The target is a MIP18 family-like domain-containing protein, with the sequence: MSMAEMSDRERLIRESLREVVDPEIGLDVIALGLVEEVNFQDDQDQIEIKMLLTTPFCPYAPWMVQQVREKAAESEPGQGKTVEVEVLPKPWDPTMMEDPSLLGFGTGGW

The starting binder is an antibody Fv, with VH and VL each numbered sequentially: VH: QVQLVQSGAEVKKPGASVKVSCKAFGYTFNKGIIHWVRQAPGQGLEWVGWINANGTITKYAQKFQGRVTMTRDTSISTAYMELSRLRSDDTAVYYCARRLGPFNPDLDMVWGQGTMVTVSS VL: DIQMTQSPSSVSASVGDRVTIACRASQDIDNYLNWYQQRPGKAPQLLIYAASNLASGVPSRFSGSGSGTDFTLTINSLQPEDFATYYCQQDYDPISTFGGGTKLEIK

Modelled complex:
Amino acid sequence: MSMAEMSDRERLIRESLREVVDPEIGLDVIALGLVEEVNFQDDQDQIEIKMLLTTPFCPYAPWMVQQVREKAAESEPGQGKTVEVEVLPKPWDPTMMEDPSLLGFGTGGW
Amino acid sequence: QVQLVQSGAEVKKPGASVKVSCKAFGYTFNKGIIHWVRQAPGQGLEWVGWINANGTITKYAQKFQGRVTMTRDTSISTAYMELSRLRSDDTAVYYCARRLGPFNPDLDMVWGQGTMVTVSS
Amino acid sequence: DIQMTQSPSSVSASVGDRVTIACRASQDIDNYLNWYQQRPGKAPQLLIYAASNLASGVPSRFSGSGSGTDFTLTINSLQPEDFATYYCQQDYDPISTFGGGTKLEIK
Repeated sequence: MSMAEMSDRERLIRESLREVVDPEIGLDVIALGLVEEVNFQDDQDQIEIKMLLTTPFCPYAPWMVQQVREKAAESEPGQGKTVEVEVLPKPWDPTMMEDPSLLGFGTGGW
Repeated sequence: QVQLVQSGAEVKKPGASVKVSCKAFGYTFNKGIIHWVRQAPGQGLEWVGWINANGTITKYAQKFQGRVTMTRDTSISTAYMELSRLRSDDTAVYYCARRLGPFNPDLDMVWGQGTMVTVSS
Repeated sequence: DIQMTQSPSSVSASVGDRVTIACRASQDIDNYLNWYQQRPGKAPQLLIYAASNLASGVPSRFSGSGSGTDFTLTINSLQPEDFATYYCQQDYDPISTFGGGTKLEIK
């Protein structure tokens, strides 16, 4: 993610998504680096969000995906848009976090 | 590694409230959902609800809505379940439980030892 | 809430037997179905998660199958320690539910 090249509307979506918390980890989906892409399909009045999960059999995945959809739609850039969320097959890695030290990564604590 | 230790047995009269505690030892308490499950004598398991890692989200089974409150205090690694307006059919063992590690693909659980709550007149 | 219907409610069987326990969900829950074993006087223990995956330390004589609404727990070659009560549980919805349980008894 390029912070210097992020549009204002993408930044606003991502700030809204900080309200979506992984219930087991207790960190929001932005802090965890789970949101890969926020794409605006202006000709379709659609926002496309591509995200990861921390594990392949996360029991809260359906609920978290719905929370992402709802919070993006509630944001200012989401008004009047449909929000589509896609879970990518890409494995999550702790280096994708804003601050991996919040979970003690770097030594065995898993 | 992770251990959950619950408060002791309680005897209550109908109409009272009970607050059961669940203290975590080992792993960091600020991670993981705490579930509450009860089991009446000779009966099956009944899910009561859960509280998330930072205490901002609770989910309760419909039959307990309005009577149950789940809280947590991360400073002492303790979760609480309070059930109000008790009646005799609330007599049960109440368990707390959580998953081993939030990144473990295996959904293994750690259970507390259970707290017997008896409601009788 | 999603209803979980478990059958049979009890089974009598002998050591060495093969036992099959069924669980049906009131709606499609994909593979978000877990199986628990509870021995008398003990807390439940996870056996199977995500319909078919054995939890850590669970013997290979246990297996799970199914998806959608219909699920099965199978125990091959029963051992004395397998006489317990078995529960299915869905975690598809944030409001979780258990099946009614199946008590497995020595014949």

Nothing here is measured experimentally; all structures and effects on binding are computational predictions.

The first step is VL A50P, in CDR-L2, and this form of the binder is predicted to grip the target far less tightly than the starting design. The alanine rests against target F57, whereas the proline variant cannot be placed on the target with confidence. Proline restricts the backbone and may distort the loop. The starting design remains the reference, the best design so far, on which each new swap is made.

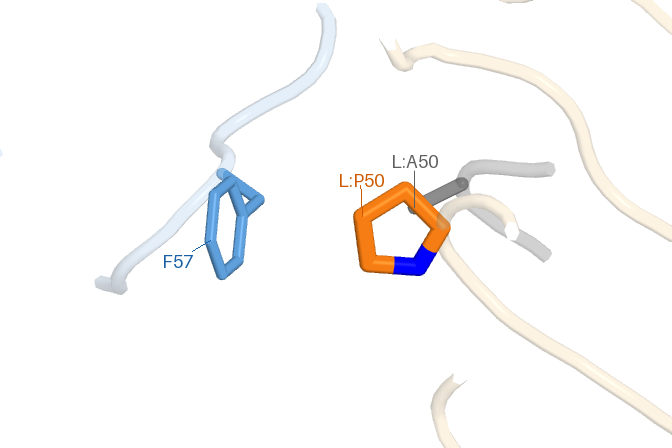
VL A50P is shown beside target F57, with the old side chain gray, the new one orange and the target's residues blue, as in all close-ups. Here and below, any dashes link polar atoms that lie close in one sampled model; some don't hold up in repeat predictions, and the text doesn't count them.

The predicted effect of VL D91Y, in CDR-L3, on binding is favorable. Both residues lie against target P59, but an aromatic ring is plausibly a better partner for proline than a charged carboxylate. VL Y32 gives up its own contact with that proline, while VH R98 now reaches target W110 and VL N53 meets target F57. This variant becomes the reference.

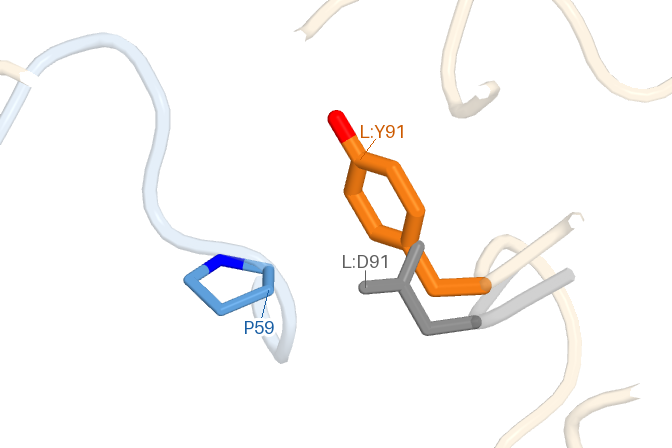
VL D91Y is shown with target P59.

If VH H35W is made in CDR-H1, predicted binding goes down sharply. The histidine forms a hydrogen bond to target Y60, and with tryptophan no reliable arrangement of the complex emerges. The larger ring probably cannot fit where that bond is made, and histidine stays.

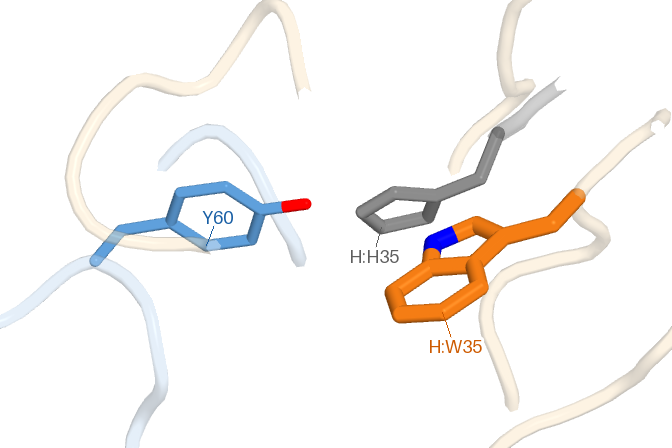
VH H35W is shown with target Y60.

In the VH N104P variant, the modelled interaction is greatly weakened. This CDR-H3 asparagine only brushes target T55, yet replacing it leaves the binding mode uncertain. So small a contact hardly explains the loss, which suggests that proline disturbs the shape of the loop. The swap is dropped.

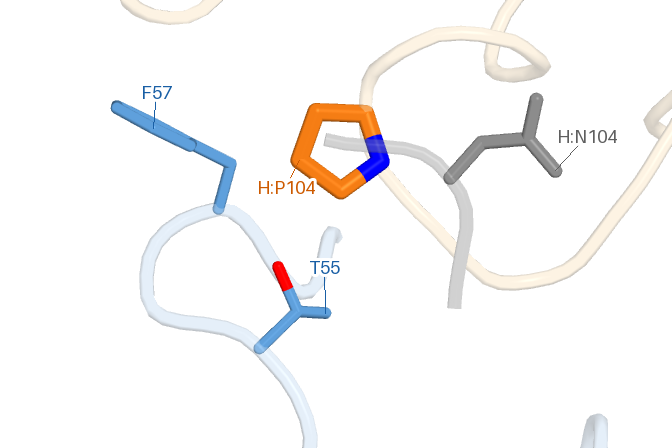
VH N104P appears alongside target T55 and F57.

Given VH I33F, the variant is expected to fall far short of the reference in binding. The CDR-H1 isoleucine nestles among target P23, E24 and Y60, while the phenylalanine variant finds no dependable placement. The space appears too confined for an aromatic ring, and the reference is unchanged.

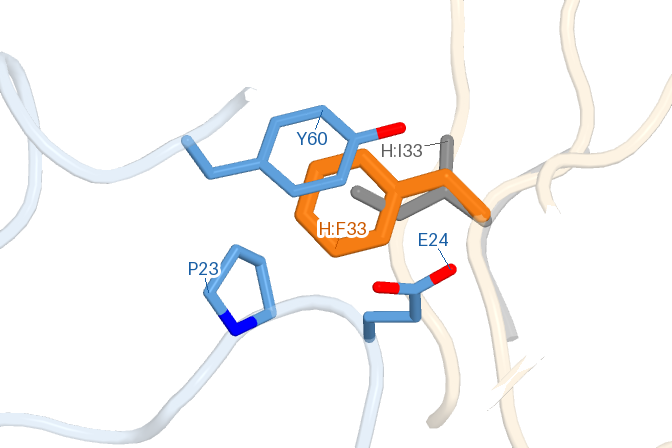
VH I33F is laid onto the earlier design's pose, with target P23, E24 and Y60.

The VH R98K form is predicted to hold the target less tightly. In CDR-H3, arginine lies against target W110, which the shorter lysine merely grazes. VH F103 picks up contact with that tryptophan and VH K31 gains a hydrogen bond to the backbone of target L103, but VL N53 leaves target F57. These mixed changes point to no single cause, and arginine is retained.

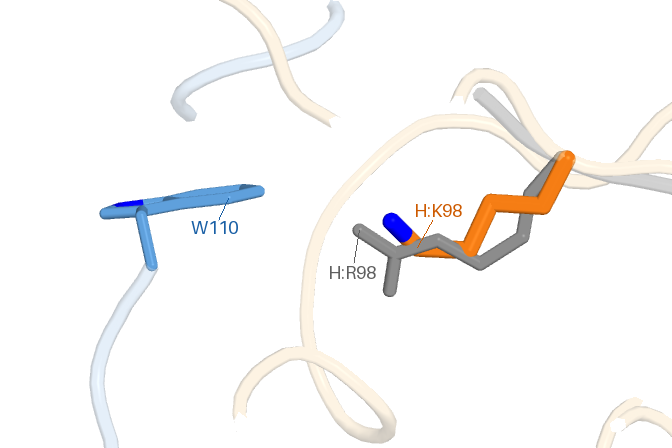
VH R98K is shown with target W110.

For VL Y91W, the computed effect on binding is unfavorable. Tryptophan meets target P59 just as tyrosine does, so the contacts do not explain the difference. Taken with the earlier aspartate, the result suggests that the site suits an aromatic ring of moderate size. Tyrosine is kept.

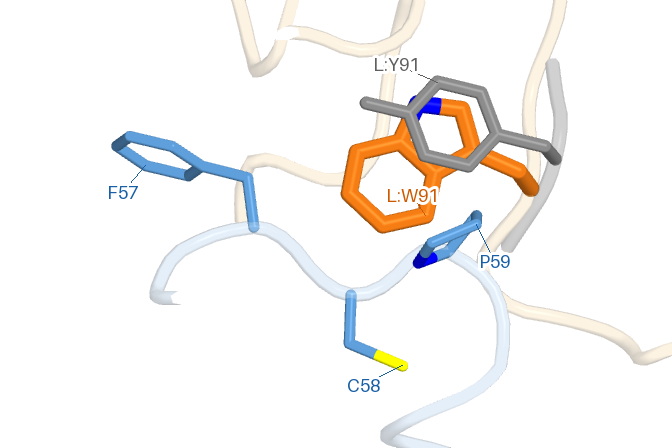
VL Y91W appears with target F57, C58 and P59.

When VH K31W is made in CDR-H1, predicted binding stays about where it is. Lysine leans on target W110, whereas tryptophan settles against target E24, and VH R98 also loses touch with target W110. The exchange seems to be roughly even, and it is not carried forward.

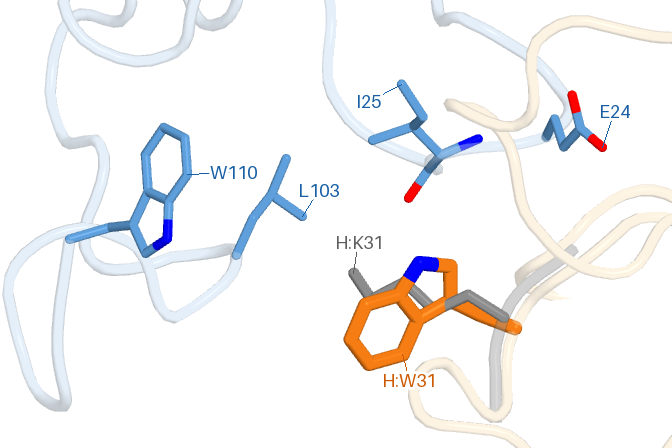
VH K31W is shown among target E24, I25, L103 and W110.

In the VH R99K variant, the predicted interaction is weakened. The CDR-H3 arginine presses against target E24 and P59 and forms a salt bridge with the glutamate; lysine keeps the charge but scarcely reaches either residue. VH P102 also parts from target E24 and I25, and VH R98 from target W110. New contacts of VH F29 with target W110 and VH F103 with target T55 apparently do not compensate. The reach and geometry of arginine probably matter here, and it stays.

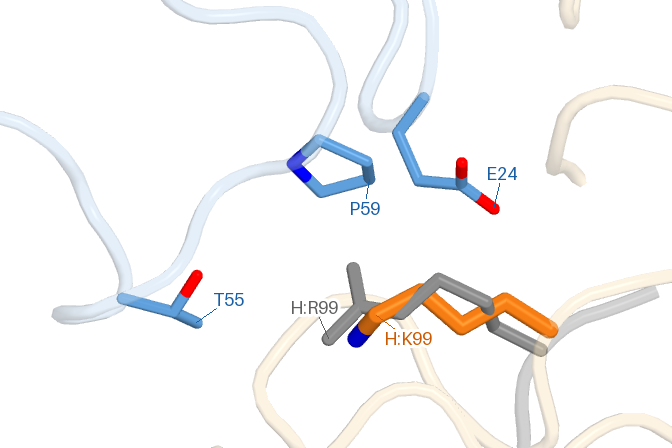
VH R99K is shown with target E24, T55 and P59.

With VH I33V, the variant is expected to surpass the reference in binding. Valine keeps the contacts with target P23, E24 and Y60, although VH R98 moves off target W110. The contacts reveal no gain, but a side chain one carbon smaller may sit more comfortably in a space that seems to exclude phenylalanine. The new reference carries both VL D91Y and VH I33V.

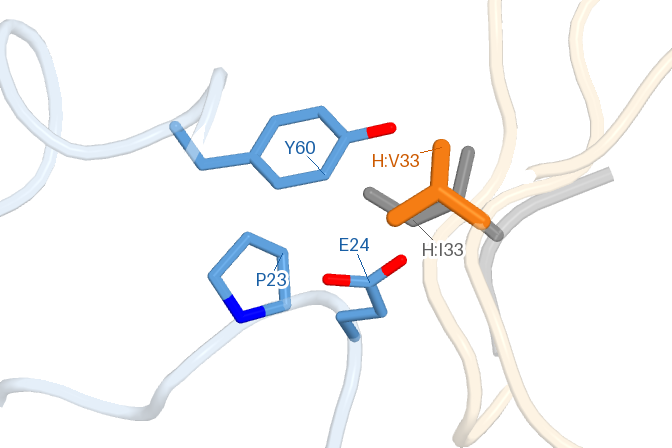
VH I33V appears with target P23, E24 and Y60.

The VH K31R form is predicted to grip the target about as tightly as the reference. Arginine gives up the lysine's contact with target W110 and finds no lasting partner. Since tryptophan is also tolerated, this side chain seems to contribute little, and lysine remains.

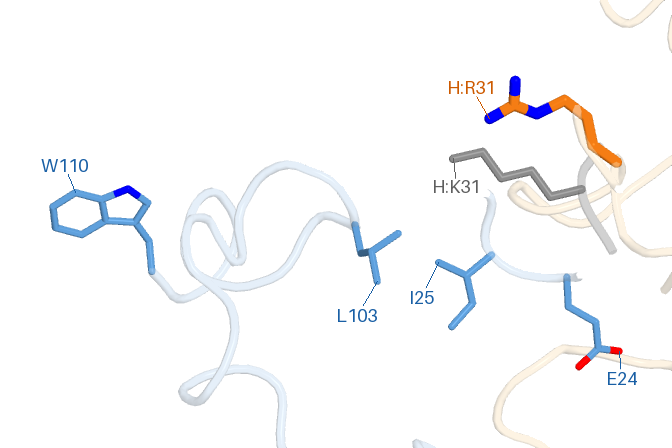
VH K31R is shown among target E24, I25, L103 and W110.

The computed effect of VH V33T on binding is strongly unfavorable. Threonine still touches target P23, E24 and Y60, and even adds a hydrogen bond to the tyrosine. It is nearly the same shape as valine, so the likely cost is the burial of a hydroxyl in place of a methyl group, which the new bond does not repay. Valine is kept.

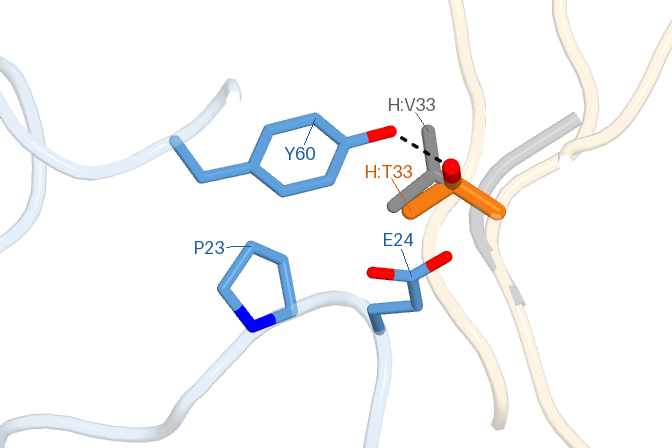
VH V33T is shown with target P23, E24 and Y60.

If VH F29Y is made in CDR-H1, modelled binding is essentially unchanged. Either ring rests on target W110, and the added hydroxyl makes no new contact. The reference keeps its phenylalanine.

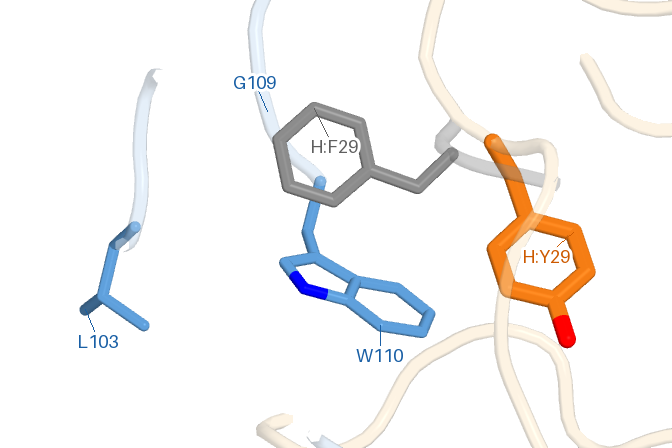
VH F29Y appears beside target L103, G109 and W110.

In the VH G101H variant, the predicted interaction is more or less preserved. The CDR-H3 glycine only skims target E24, and histidine has no stable partner. Nearby, VH P105 gains contact with target P56 and F57, while VH P102 loses target I25 and VH L107 loses target F57. The loop seems to redistribute its contacts without net benefit, so glycine stays.

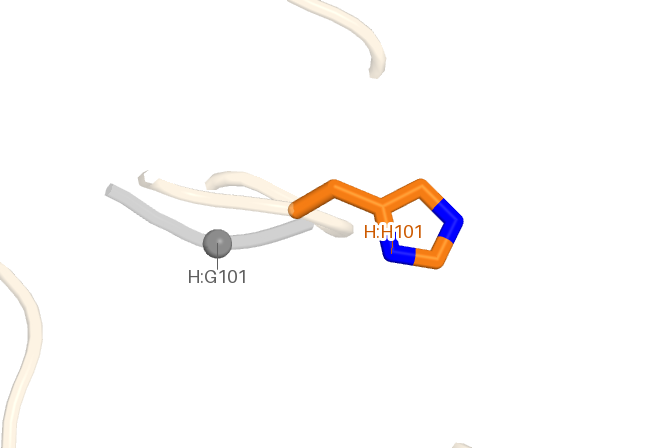
VH G101H is shown with no target residue close enough to be drawn.

Given VH F103N, binding is expected to fall far below that of the reference. This CDR-H3 phenylalanine sits in a largely hydrophobic patch formed by target I25, T54, W92 and F105, where asparagine makes no sustained contact. The binder shifts on the target, separating VH P102 from target E24 and I25, and VL N53 from target F57. The ring probably acts as an anchor that a small polar amide cannot replace, and it is retained.

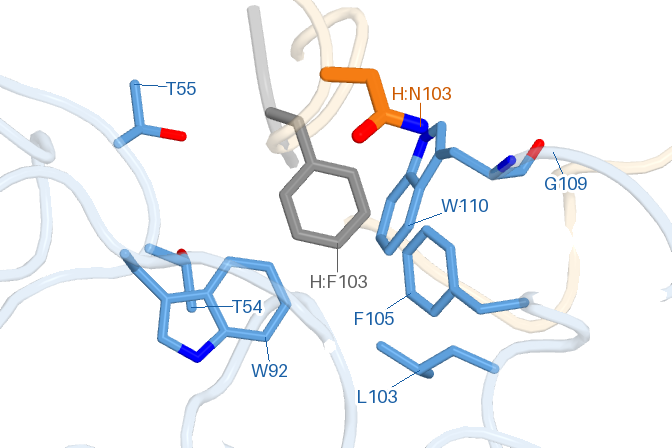
VH F103N is shown with target residues including T54, W92, L103 and F105.

The VH N52D form, altered in CDR-H2, is predicted to grip the target more tightly. Aspartate lies against target P23 as asparagine does, so the contacts leave the gain unexplained. With shape almost unchanged, an electrostatic effect is one possibility. The swap joins VL D91Y and VH I33V in the reference.

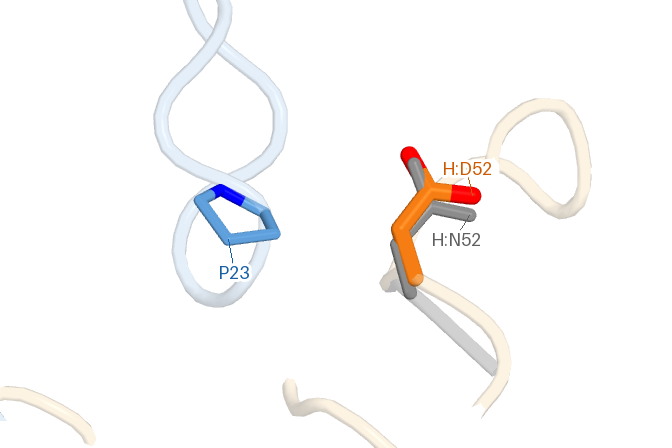
VH N52D is shown with target P23.

For VH A53L, also in CDR-H2, the predicted effect on binding is severely unfavorable. Alanine makes a main-chain hydrogen bond to the backbone of target P23 and fits against target E24. Leucine holds neither contact, and VH F103 also loses target T54. The added bulk likely prevents the two backbones from approaching closely, and the swap is set aside.

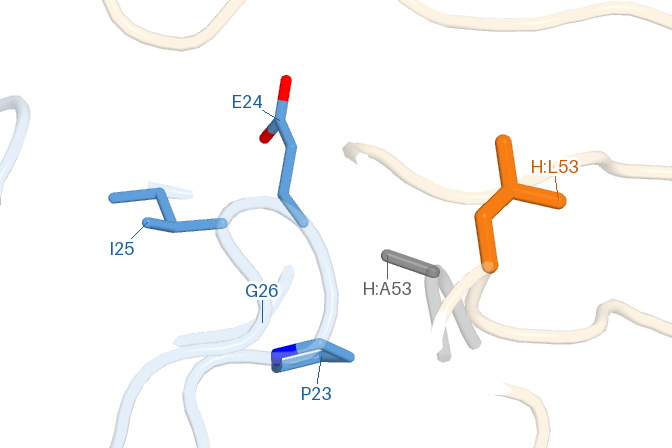
VH A53L appears with target P23, E24, I25 and G26.

When VH H35L is made, predicted binding goes down. Leucine cannot form the hydrogen bond to target Y60 and hardly meets that residue, while VL N53 loses target F57. The penalty is milder than with tryptophan, consistent with losing a polar contact without adding a bulky ring. Histidine is kept.

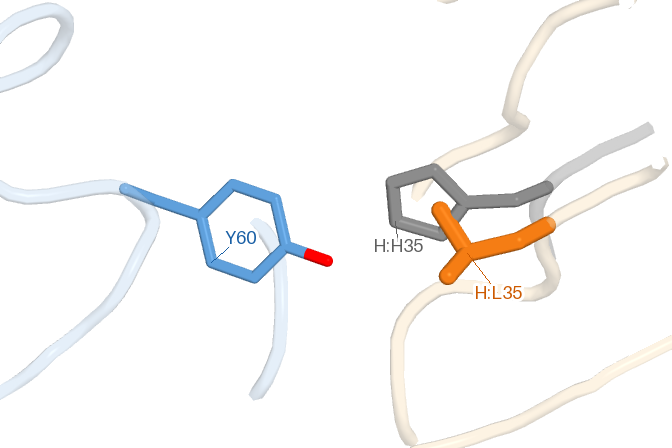
VH H35L is shown with target Y60.

The best design overall combines VL D91Y, VH I33V and VH N52D. It is predicted to bind far better than the starting design, and its interface is modelled with confidence.

Its sequence is: VH: QVQLVQSGAEVKKPGASVKVSCKAFGYTFNKGVIHWVRQAPGQGLEWVGWIDANGTITKYAQKFQGRVTMTRDTSISTAYMELSRLRSDDTAVYYCARRLGPFNPDLDMVWGQGTMVTVSS VL: DIQMTQSPSSVSASVGDRVTIACRASQDIDNYLNWYQQRPGKAPQLLIYAASNLASGVPSRFSGSGSGTDFTLTINSLQPEDFATYYCQQYYDPISTFGGGTKLEIK

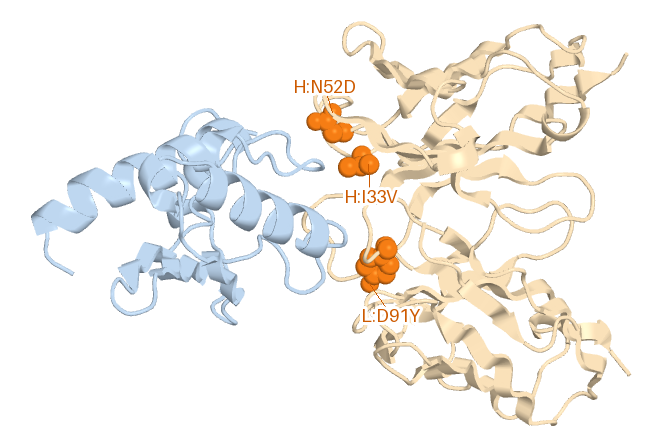
The whole final complex is shown with the target pale blue, the binder pale orange and the side chains that differ from the start as orange spheres.

The predictions favor a binder that fits closely around the target loop from P23 to G26. VH G32 and A53 bond to this loop backbone to backbone, and VH position 53 does much better with alanine than with leucine. VH position 33 prefers a compact nonpolar residue, with valine ahead of isoleucine and both phenylalanine and threonine faring poorly. Aspartate is preferred to asparagine at VH position 52. Among the polar contacts, target E24 is best met by arginine at VH position 99, and target Y60 by histidine at VH position 35.

On the target's nonpolar surfaces, the predictions favor aromatic rings of suitable size: phenylalanine at VH position 103 for the patch around target I25 and W92, and tyrosine at VL position 91 against target P59. VH positions 29, 31 and 101 tolerate the swaps tried without gaining from them. The changes to avoid, by these predictions, are proline at VL position 50 or VH position 104, lysine in place of VH R98 or R99, extra bulk at VH positions 33, 35 and 53, and polar replacements at VH positions 33 and 103.